The binder covers a patch of loops and short stretches of helix on a TIGR01244 family phosphatase from Parahaliea mediterranea, a surface that mixes charged side chains with exposed methionines. The binder itself is a helical miniprotein of 84 residues.

Target sequence: MNIVELAPGVGASEQIDPRDMPAIAAAGYKVVLNNRPDGEVPGQPGSAEIAAAAAAHGLEYRYLPVTAMNFPGAALADVAAAFDGDGPVLAYCRSGTRSTNLWVVSRPAGERADARERARQLGYDLSMADRLLAGH

Starting binder: SEEERRLRRILRRLRRAIRRYERIERNAGRMSEEERERRLEEVYEEFSKLNGDLLDPKMYELAKRAGLEKEFKELFYAFDAKYY

This is the structural model for those sequences.
């Protein structure tokens, strides 16, 4: 499992496994944010299974599934609340890309350019965020 | 129309790329992980080339007008699950 730091207290990763929870907790994360809809591929750990593993390690679990078709999948205020809660957040999807795009669009307007540039430098495809923010 | 022909071309390329992805994964046990990743890289490059058009709201609206909404959504969801 590879965690990419988007900002202090905000990590992104590809799909996690219940067995990753000890390492996630040891890294200081308090919230696991799942942005990957259940059932995308055979053998994908489901929301319920991840939620149970998070709870066993004292981590809060949040499920805000999103696809490129329905991006951002929830009200931006709810997405922001998920990232801006009272503890470090690890967000994941298949590759971390959807989670990272959600983080960018959920930043206050004055912070989005810096957040976008950070995500670009980390190598993420930002097409979803760019399309949403273009307003066209 | 030219727009409709372009849309149909995009969907054909997308379907071919999705089928290529699925074929590589079906055969994954018969190749090294390095070879699997190398073959998938070509598919990801094709996905990347199609991505801009697929995310364009005008393309989805065209699909609806052309009677292709069901096919567009089916292929888009398969693409999304593999690329993002």
């Amino acid at each position: 499992m590879n965690i990419v730091e988007l900002a202090p207290g905000v990590g992104a990763s590809e799909q996690i496994d219940p067995r990753d929870m000890p390492a996630i907790a040891a890294a200081g994360y308090k919230v696991v944010l799942n942005n990957r809809p259940d059932g995308e591929v055979p053998g994908q750990p489901g929301s319920a299974e991840i939620a149970a593993a998070a709870a066993a390690h004292g981590l809060e679990y949040r499920y805000l599934p999103v696809t490129a078709m329905n991006f951002p999948g929830a009200a931006l205020a709810d997405v922001a609340a998920a990232f801006d809660g009272d503890g470090p957040v690890l967000a994941y999807c298949r590759s971390g890309t959807r989670s990272t795009n959600l983080w960018v669009v959920s930043r206050p307007a004055g912070e989005r350019a810096d957040a976008r540039e950070r995500a670009r430098q980390l190598g993420y495809d930002l097409s979803m965020a760019d399309r949403l923010l273009a307003g066209h | 129309s030219e727009e409709e022909r372009r849309l149909r071309r995009i969907l054909r390329r997308l379907r071919r790329a999705i089928r290529r992805y699925e074929r590589i994964e079906r055969n994954a046990g018969r190749m090294s992980e390095e070879e699997r990743e190398r073959r998938l890289e070509e598919v990801y490059e094709e996905f990347s080339k199609l991505n801009g058009d697929l995310l364009d709201p005008k393309m989805y609206e065209l699909a609806k007008r052309a009677g292709l909404e069901k096919e567009f959504k089916e292929l888009f969801y398969a693409f999304d699950a593999k690329y993002y």

The binder's fourth helix and tail lie across the target's E40, T67 to M69 and R94 to R98, while its second helix reaches D125, S127 and R131. All structures and binding effects here are computed predictions, not measurements. Each candidate makes substitutions in the template, the best binder so far, and is compared with it.

What does Y to L at position 84 do? This last residue of the binder rests against the target's A68, T97, R98 and M128, and hydrogen bonds to S95 through its backbone.

Result: The substitution is predicted to be neutral, and the template stays. Leucine keeps the S95 bond and still touches R98 and M128, so the aromatic ring appears dispensable.

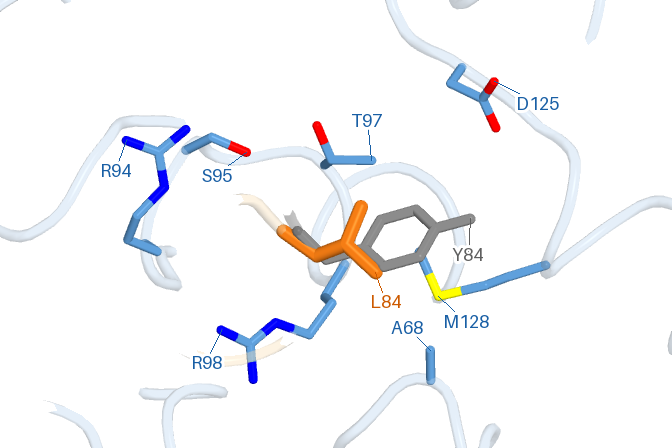
Y to L at position 84 near target S95, R98 and M128, with the old side chain gray, the new one orange and target residues blue. In every panel, a dashed line is a polar contact in that particular model; a bond that most other predictions lack is treated as absent in the text.

What about P to E at position 57 together with K to P at position 82? Binder P57 only grazes target R131, while the backbone of K82 hydrogen bonds to target R94.

Result: This candidate scores far below the template, with no reliable binding mode. Proline lacks an amide hydrogen and could distort the helix end that meets R94, although the two substitutions cannot be separated.

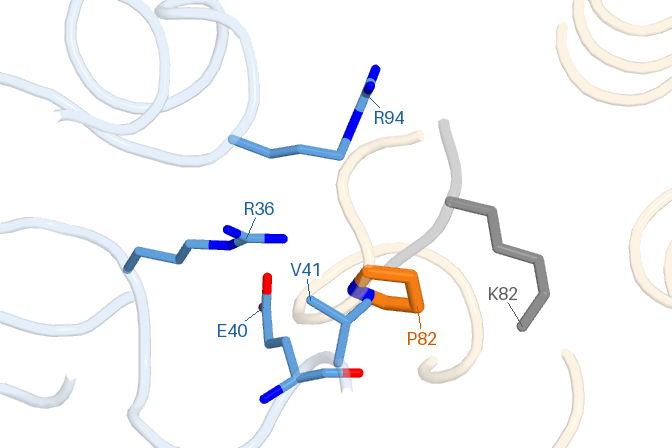
K to P at position 82, overlaid on the template's pose, near target R36, E40, V41 and R94.

How does K to Y at position 82 fare alongside Y to L at position 84? The lysine offers its backbone to target R94, and the terminal tyrosine contacts A68, S95, T97, R98 and M128.

Result: The pair is predicted to improve binding and becomes the template. Binder Y82 keeps the R94 bond and adds contact with target V41, while L84 holds S95 through its backbone. Since the leucine alone is neutral, the gain probably comes from Y82, whose ring can cover a nonpolar side chain.

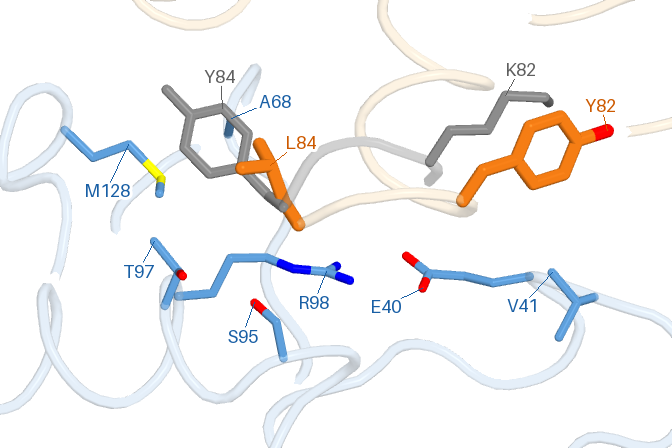
K to Y at position 82 and Y to L at position 84, with target V41, S95, R98 and M128.

Next, what happens with D to A at position 80? The aspartate touches target T67, hydrogen bonds to the backbone of A68, and makes a salt bridge and a backbone hydrogen bond with R98. It also sits near the like charge of E40.

Result: A large drop in binding is predicted, and the binder has no dependable placement. Removing the carboxylate likely costs more in polar contacts than it saves in repulsion from E40.

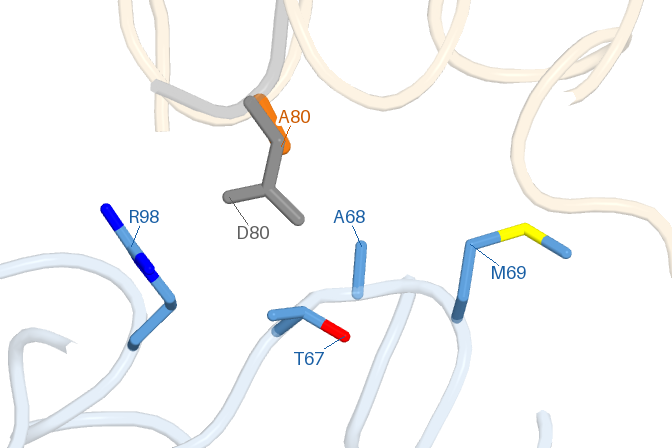
D to A at position 80, beside target T67, A68, M69 and R98.

What is the effect of L to D at position 84? In the template, this leucine's backbone hydrogen bonds with target S95.

Result: The substitution is predicted to be strongly deleterious, leaving the pose uncertain. Target R98 is nearby, but a short, charged side chain may be a poor match for a site that also includes the nonpolar A68 and M128.

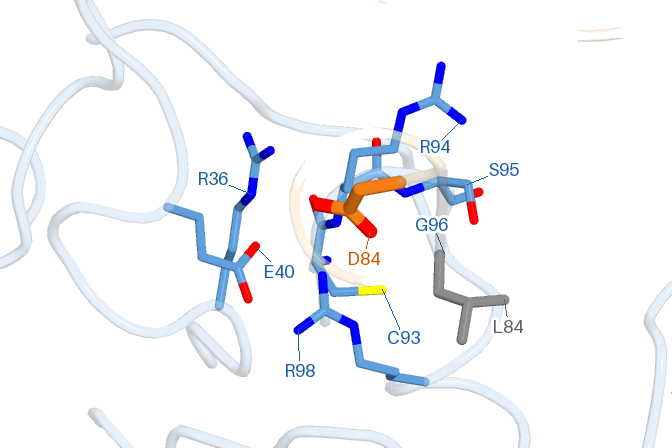
L to D at position 84, overlaid on the template's pose, near target E40, R94, S95 and R98.

And L to I at position 84? This exchanges the same leucine, with its backbone bonds to target S95, for an isomer.

Result: It scores below the template, again without a trustworthy pose. Hydrophobicity alone seems insufficient. Unlike leucine and tyrosine, isoleucine branches right next to the backbone, which may hinder the tail's fit against S95.

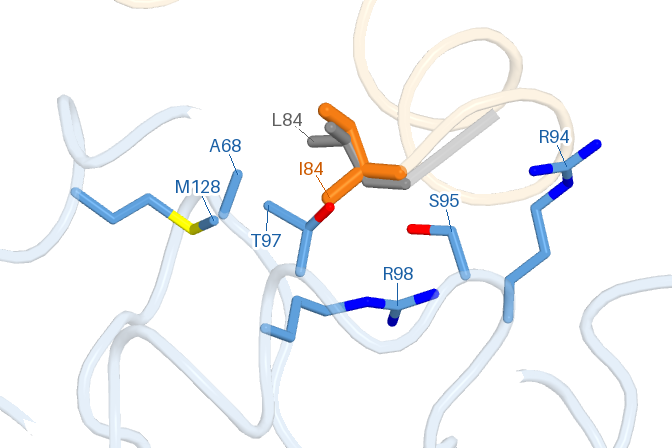
L to I at position 84, among target A68, S95, T97, R98 and M128.

What does V do in place of D at position 80? Here the aspartate lies against target T67 and bonds with A68 and R98.

Result: Binding is predicted to diminish sharply, and no clear complex emerges. Valine has more bulk than alanine, but neither side chain can accept a hydrogen bond from the A68 backbone, which plausibly explains both results.

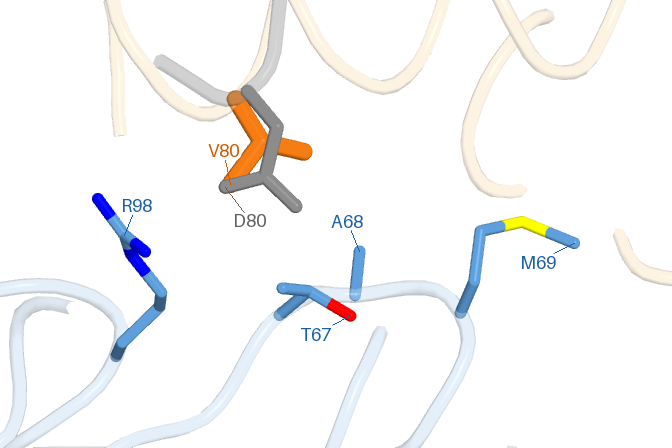
D to V at position 80, with target T67, A68, M69 and R98.

How does Y to R at position 21 combine with D to A at position 80? Binder Y21, in the first helix, just brushes target V41, while D80 engages T67, A68 and R98.

Result: The combination scores far below the template and yields no convincing pose. The alanine does as much on its own, so we learn only that the arginine does not rescue it.

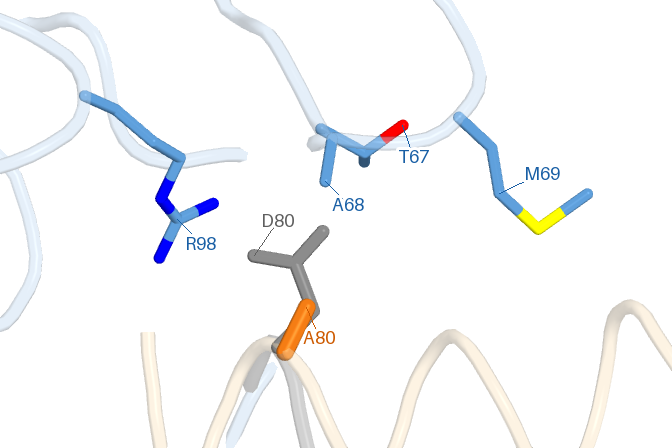
D to A at position 80 in the double substitution, near target T67, A68, M69 and R98.

What about Y to E at position 21 with A to H at position 81? The tyrosine makes glancing contact with target V41. The alanine sits against target E40, and its backbone hydrogen bonds to R36.

Result: Together they are predicted to impair binding severely, with the binder's position unresolved. Histidine may crowd a spot that fits a methyl group, or the new glutamate may repel E40. Either could be responsible.

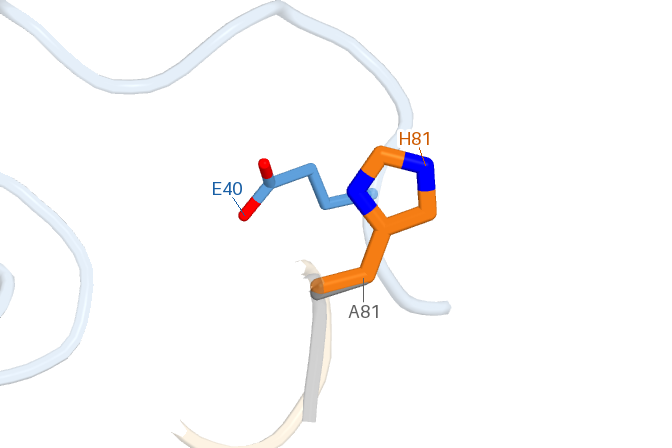
A to H at position 81, next to target E40.

Over on the second helix, what does N to I at position 51 do? The asparagine hydrogen bonds to target D125.

Result: This substitution is predicted to boost binding, and it joins the template. Isoleucine gives up the hydrogen bond and leans on target S127. Elsewhere, binder L55 gains contact with target A68, Y77 bonds to the backbone of G39 and the A81 backbone bonds to R94, while Y44 loses its hold on R94. An exposed hydrogen bond competes with water, so trading it for nonpolar contact may let the binder settle more snugly.

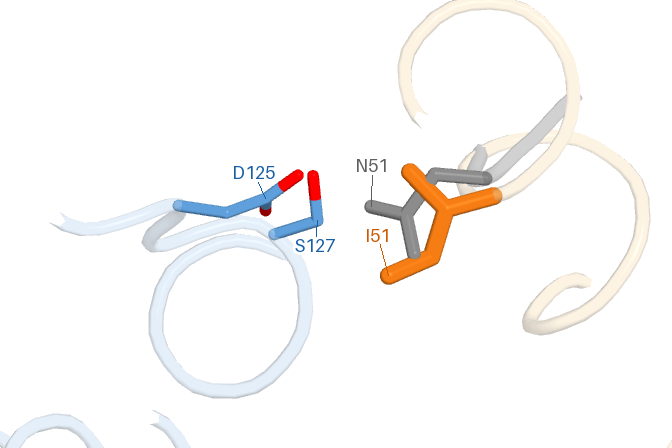
N to I at position 51, with the earlier binder overlaid on the new pose, beside target D125 and S127.

What follows from Y to E at position 83 plus L to N at position 84? Binder Y83 touches and hydrogen bonds to target D125, and its backbone bonds to R94. L84 holds S95 through its backbone and nestles against T97, R98 and M128.

Result: The candidate scores far below the template, and its pose is unreliable. Glutamate would bring a negative charge toward D125, and asparagine would remove nonpolar contact at the tail, though their separate shares are unknown.

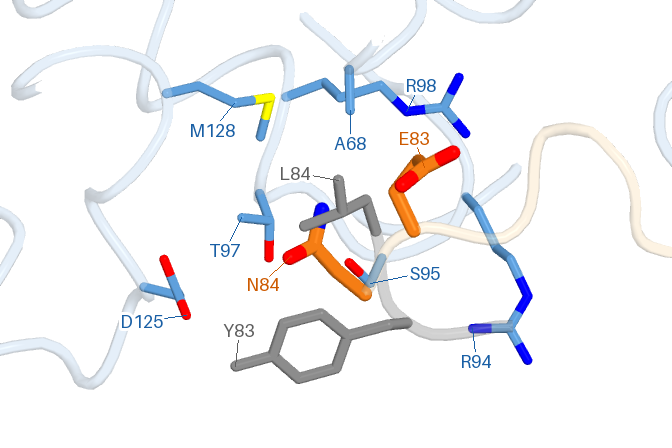
Y to E at position 83 and L to N at position 84, near target R94, R98, D125 and M128.

How about D to N at position 56 with Y to K at position 83? The aspartate, in a binder loop, scarcely reaches target R131, while the tyrosine contacts R94 and D125.

Result: The pair is predicted to be highly deleterious, with no well-defined complex. Lysine could in principle pair with D125, but it would also be near R94. Both candidates that give position 83 a charge score poorly, hinting that the tyrosine matters, though each carries a second substitution.

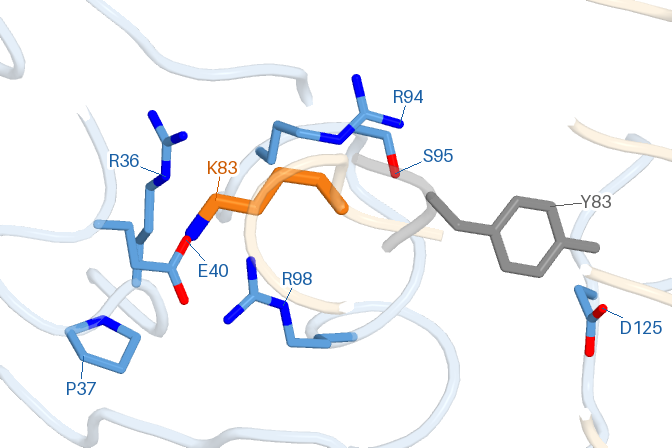
Y to K at position 83, overlaid on the template's pose, near target R36, E40, R94 and D125.

What does L to M at position 55 change? This leucine in the second helix lies against target A68, S127, M128 and R131.

Result: The candidate scores level with the template and is not carried forward. Methionine keeps the contacts with A68, S127 and M128 but not R131. The site seems to accept either of these similarly sized nonpolar side chains.

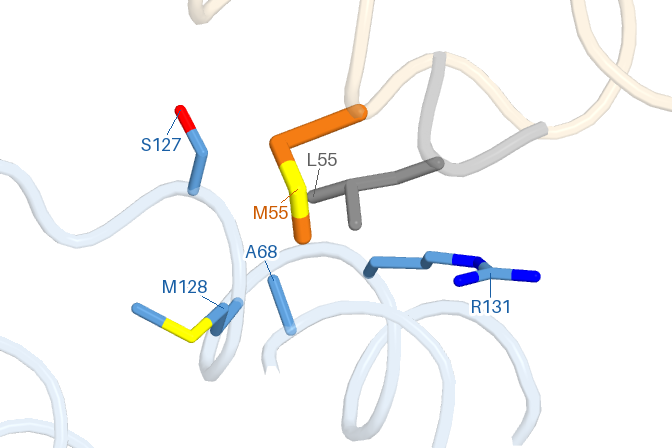
L to M at position 55, with target A68, S127, M128 and R131.

What happens with F to L at position 76? The phenylalanine, in the fourth helix, sits against target A68 and M69.

Result: Binding is predicted to improve greatly, making this the new template. Leucine retains only the M69 contact, and binder Y60 now reaches M69 too. The smaller side chain may let its neighbors close around the methionine, although the contacts do not fully explain so large a gain. Binder D80 also loses its salt bridge to target R98, suggesting that its bond to A68 is the more important one.

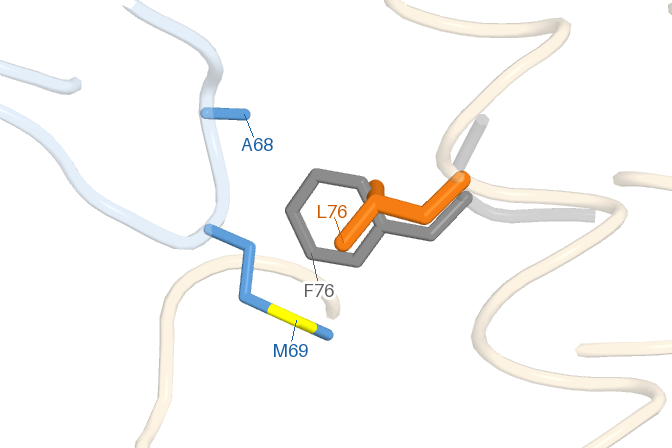
F to L at position 76, beside target A68 and M69.

What about L to T at position 62? This leucine in the binder's third helix has no lasting contact with the target.

Result: The predicted effect is neutral, so the template is unchanged. Threonine also stays clear of the target, which probably explains why the added polarity matters little.

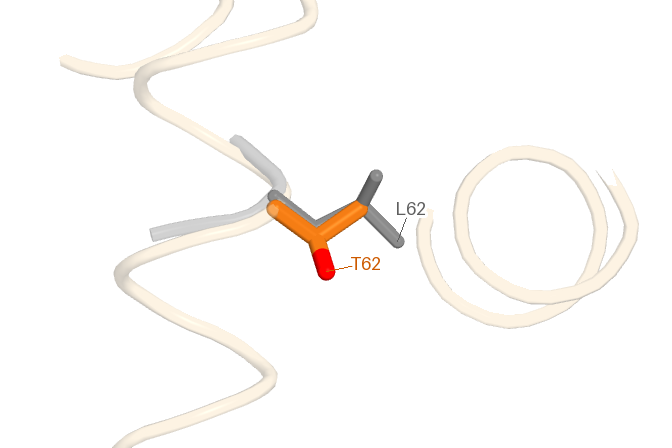
L to T at position 62, with no target residue close enough to show.

And what does I to V at position 10 do? The isoleucine lies in the first helix, away from the interface.

Result: This candidate scores about the same as the template and is set aside. Valine makes no consistent target contact either, and trimming a methyl group here seems to go unnoticed.

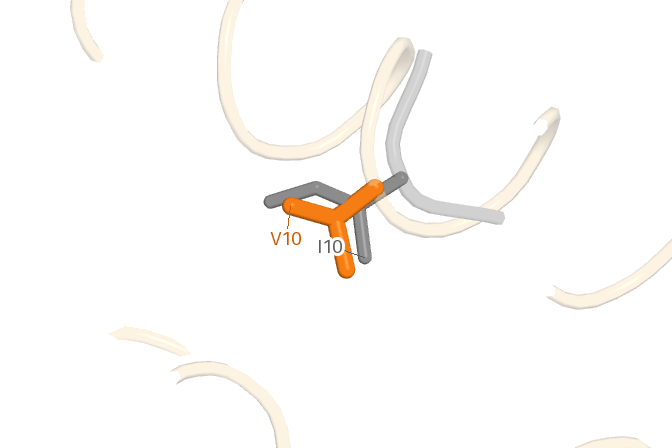
I to V at position 10, with no target residue in range.

The best design carries N to I at position 51, F to L at position 76, K to Y at position 82 and Y to L at position 84. It scores far above the starting binder, and its interface is predicted with confidence.

Final binder: SEEERRLRRILRRLRRAIRRYERIERNAGRMSEEERERRLEEVYEEFSKLIGDLLDPKMYELAKRAGLEKEFKELLYAFDAYYL

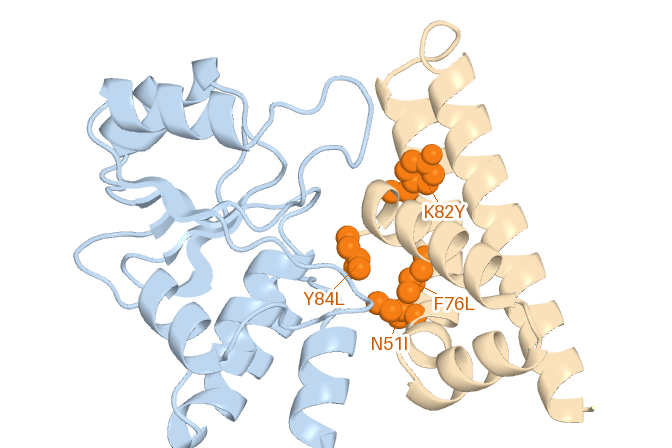
The final complex, with the target pale blue, the binder pale orange and the substituted side chains as orange spheres.

For this target, the predictions favor a binder whose tail offers backbone hydrogen bonds to R94, S95 and R98. Position 80 does best with aspartate, bonded to the target's A68 backbone. Position 82 prefers tyrosine to lysine, and position 84 takes leucine or tyrosine against target T97, R98 and M128. On weaker evidence from paired substitutions, position 81 should stay small beside target E40, and position 83 should keep its tyrosine against D125.

Nonpolar contacts support that tail. The predictions favor leucine over phenylalanine at position 76, where it joins binder Y60, F72 and K73 around target M69. Near target S127, they favor isoleucine at position 51 and leucine or methionine at position 55. They argue against alanine or valine at position 80, aspartate or isoleucine at position 84 and, more tentatively, proline at position 82 or a charge at position 83.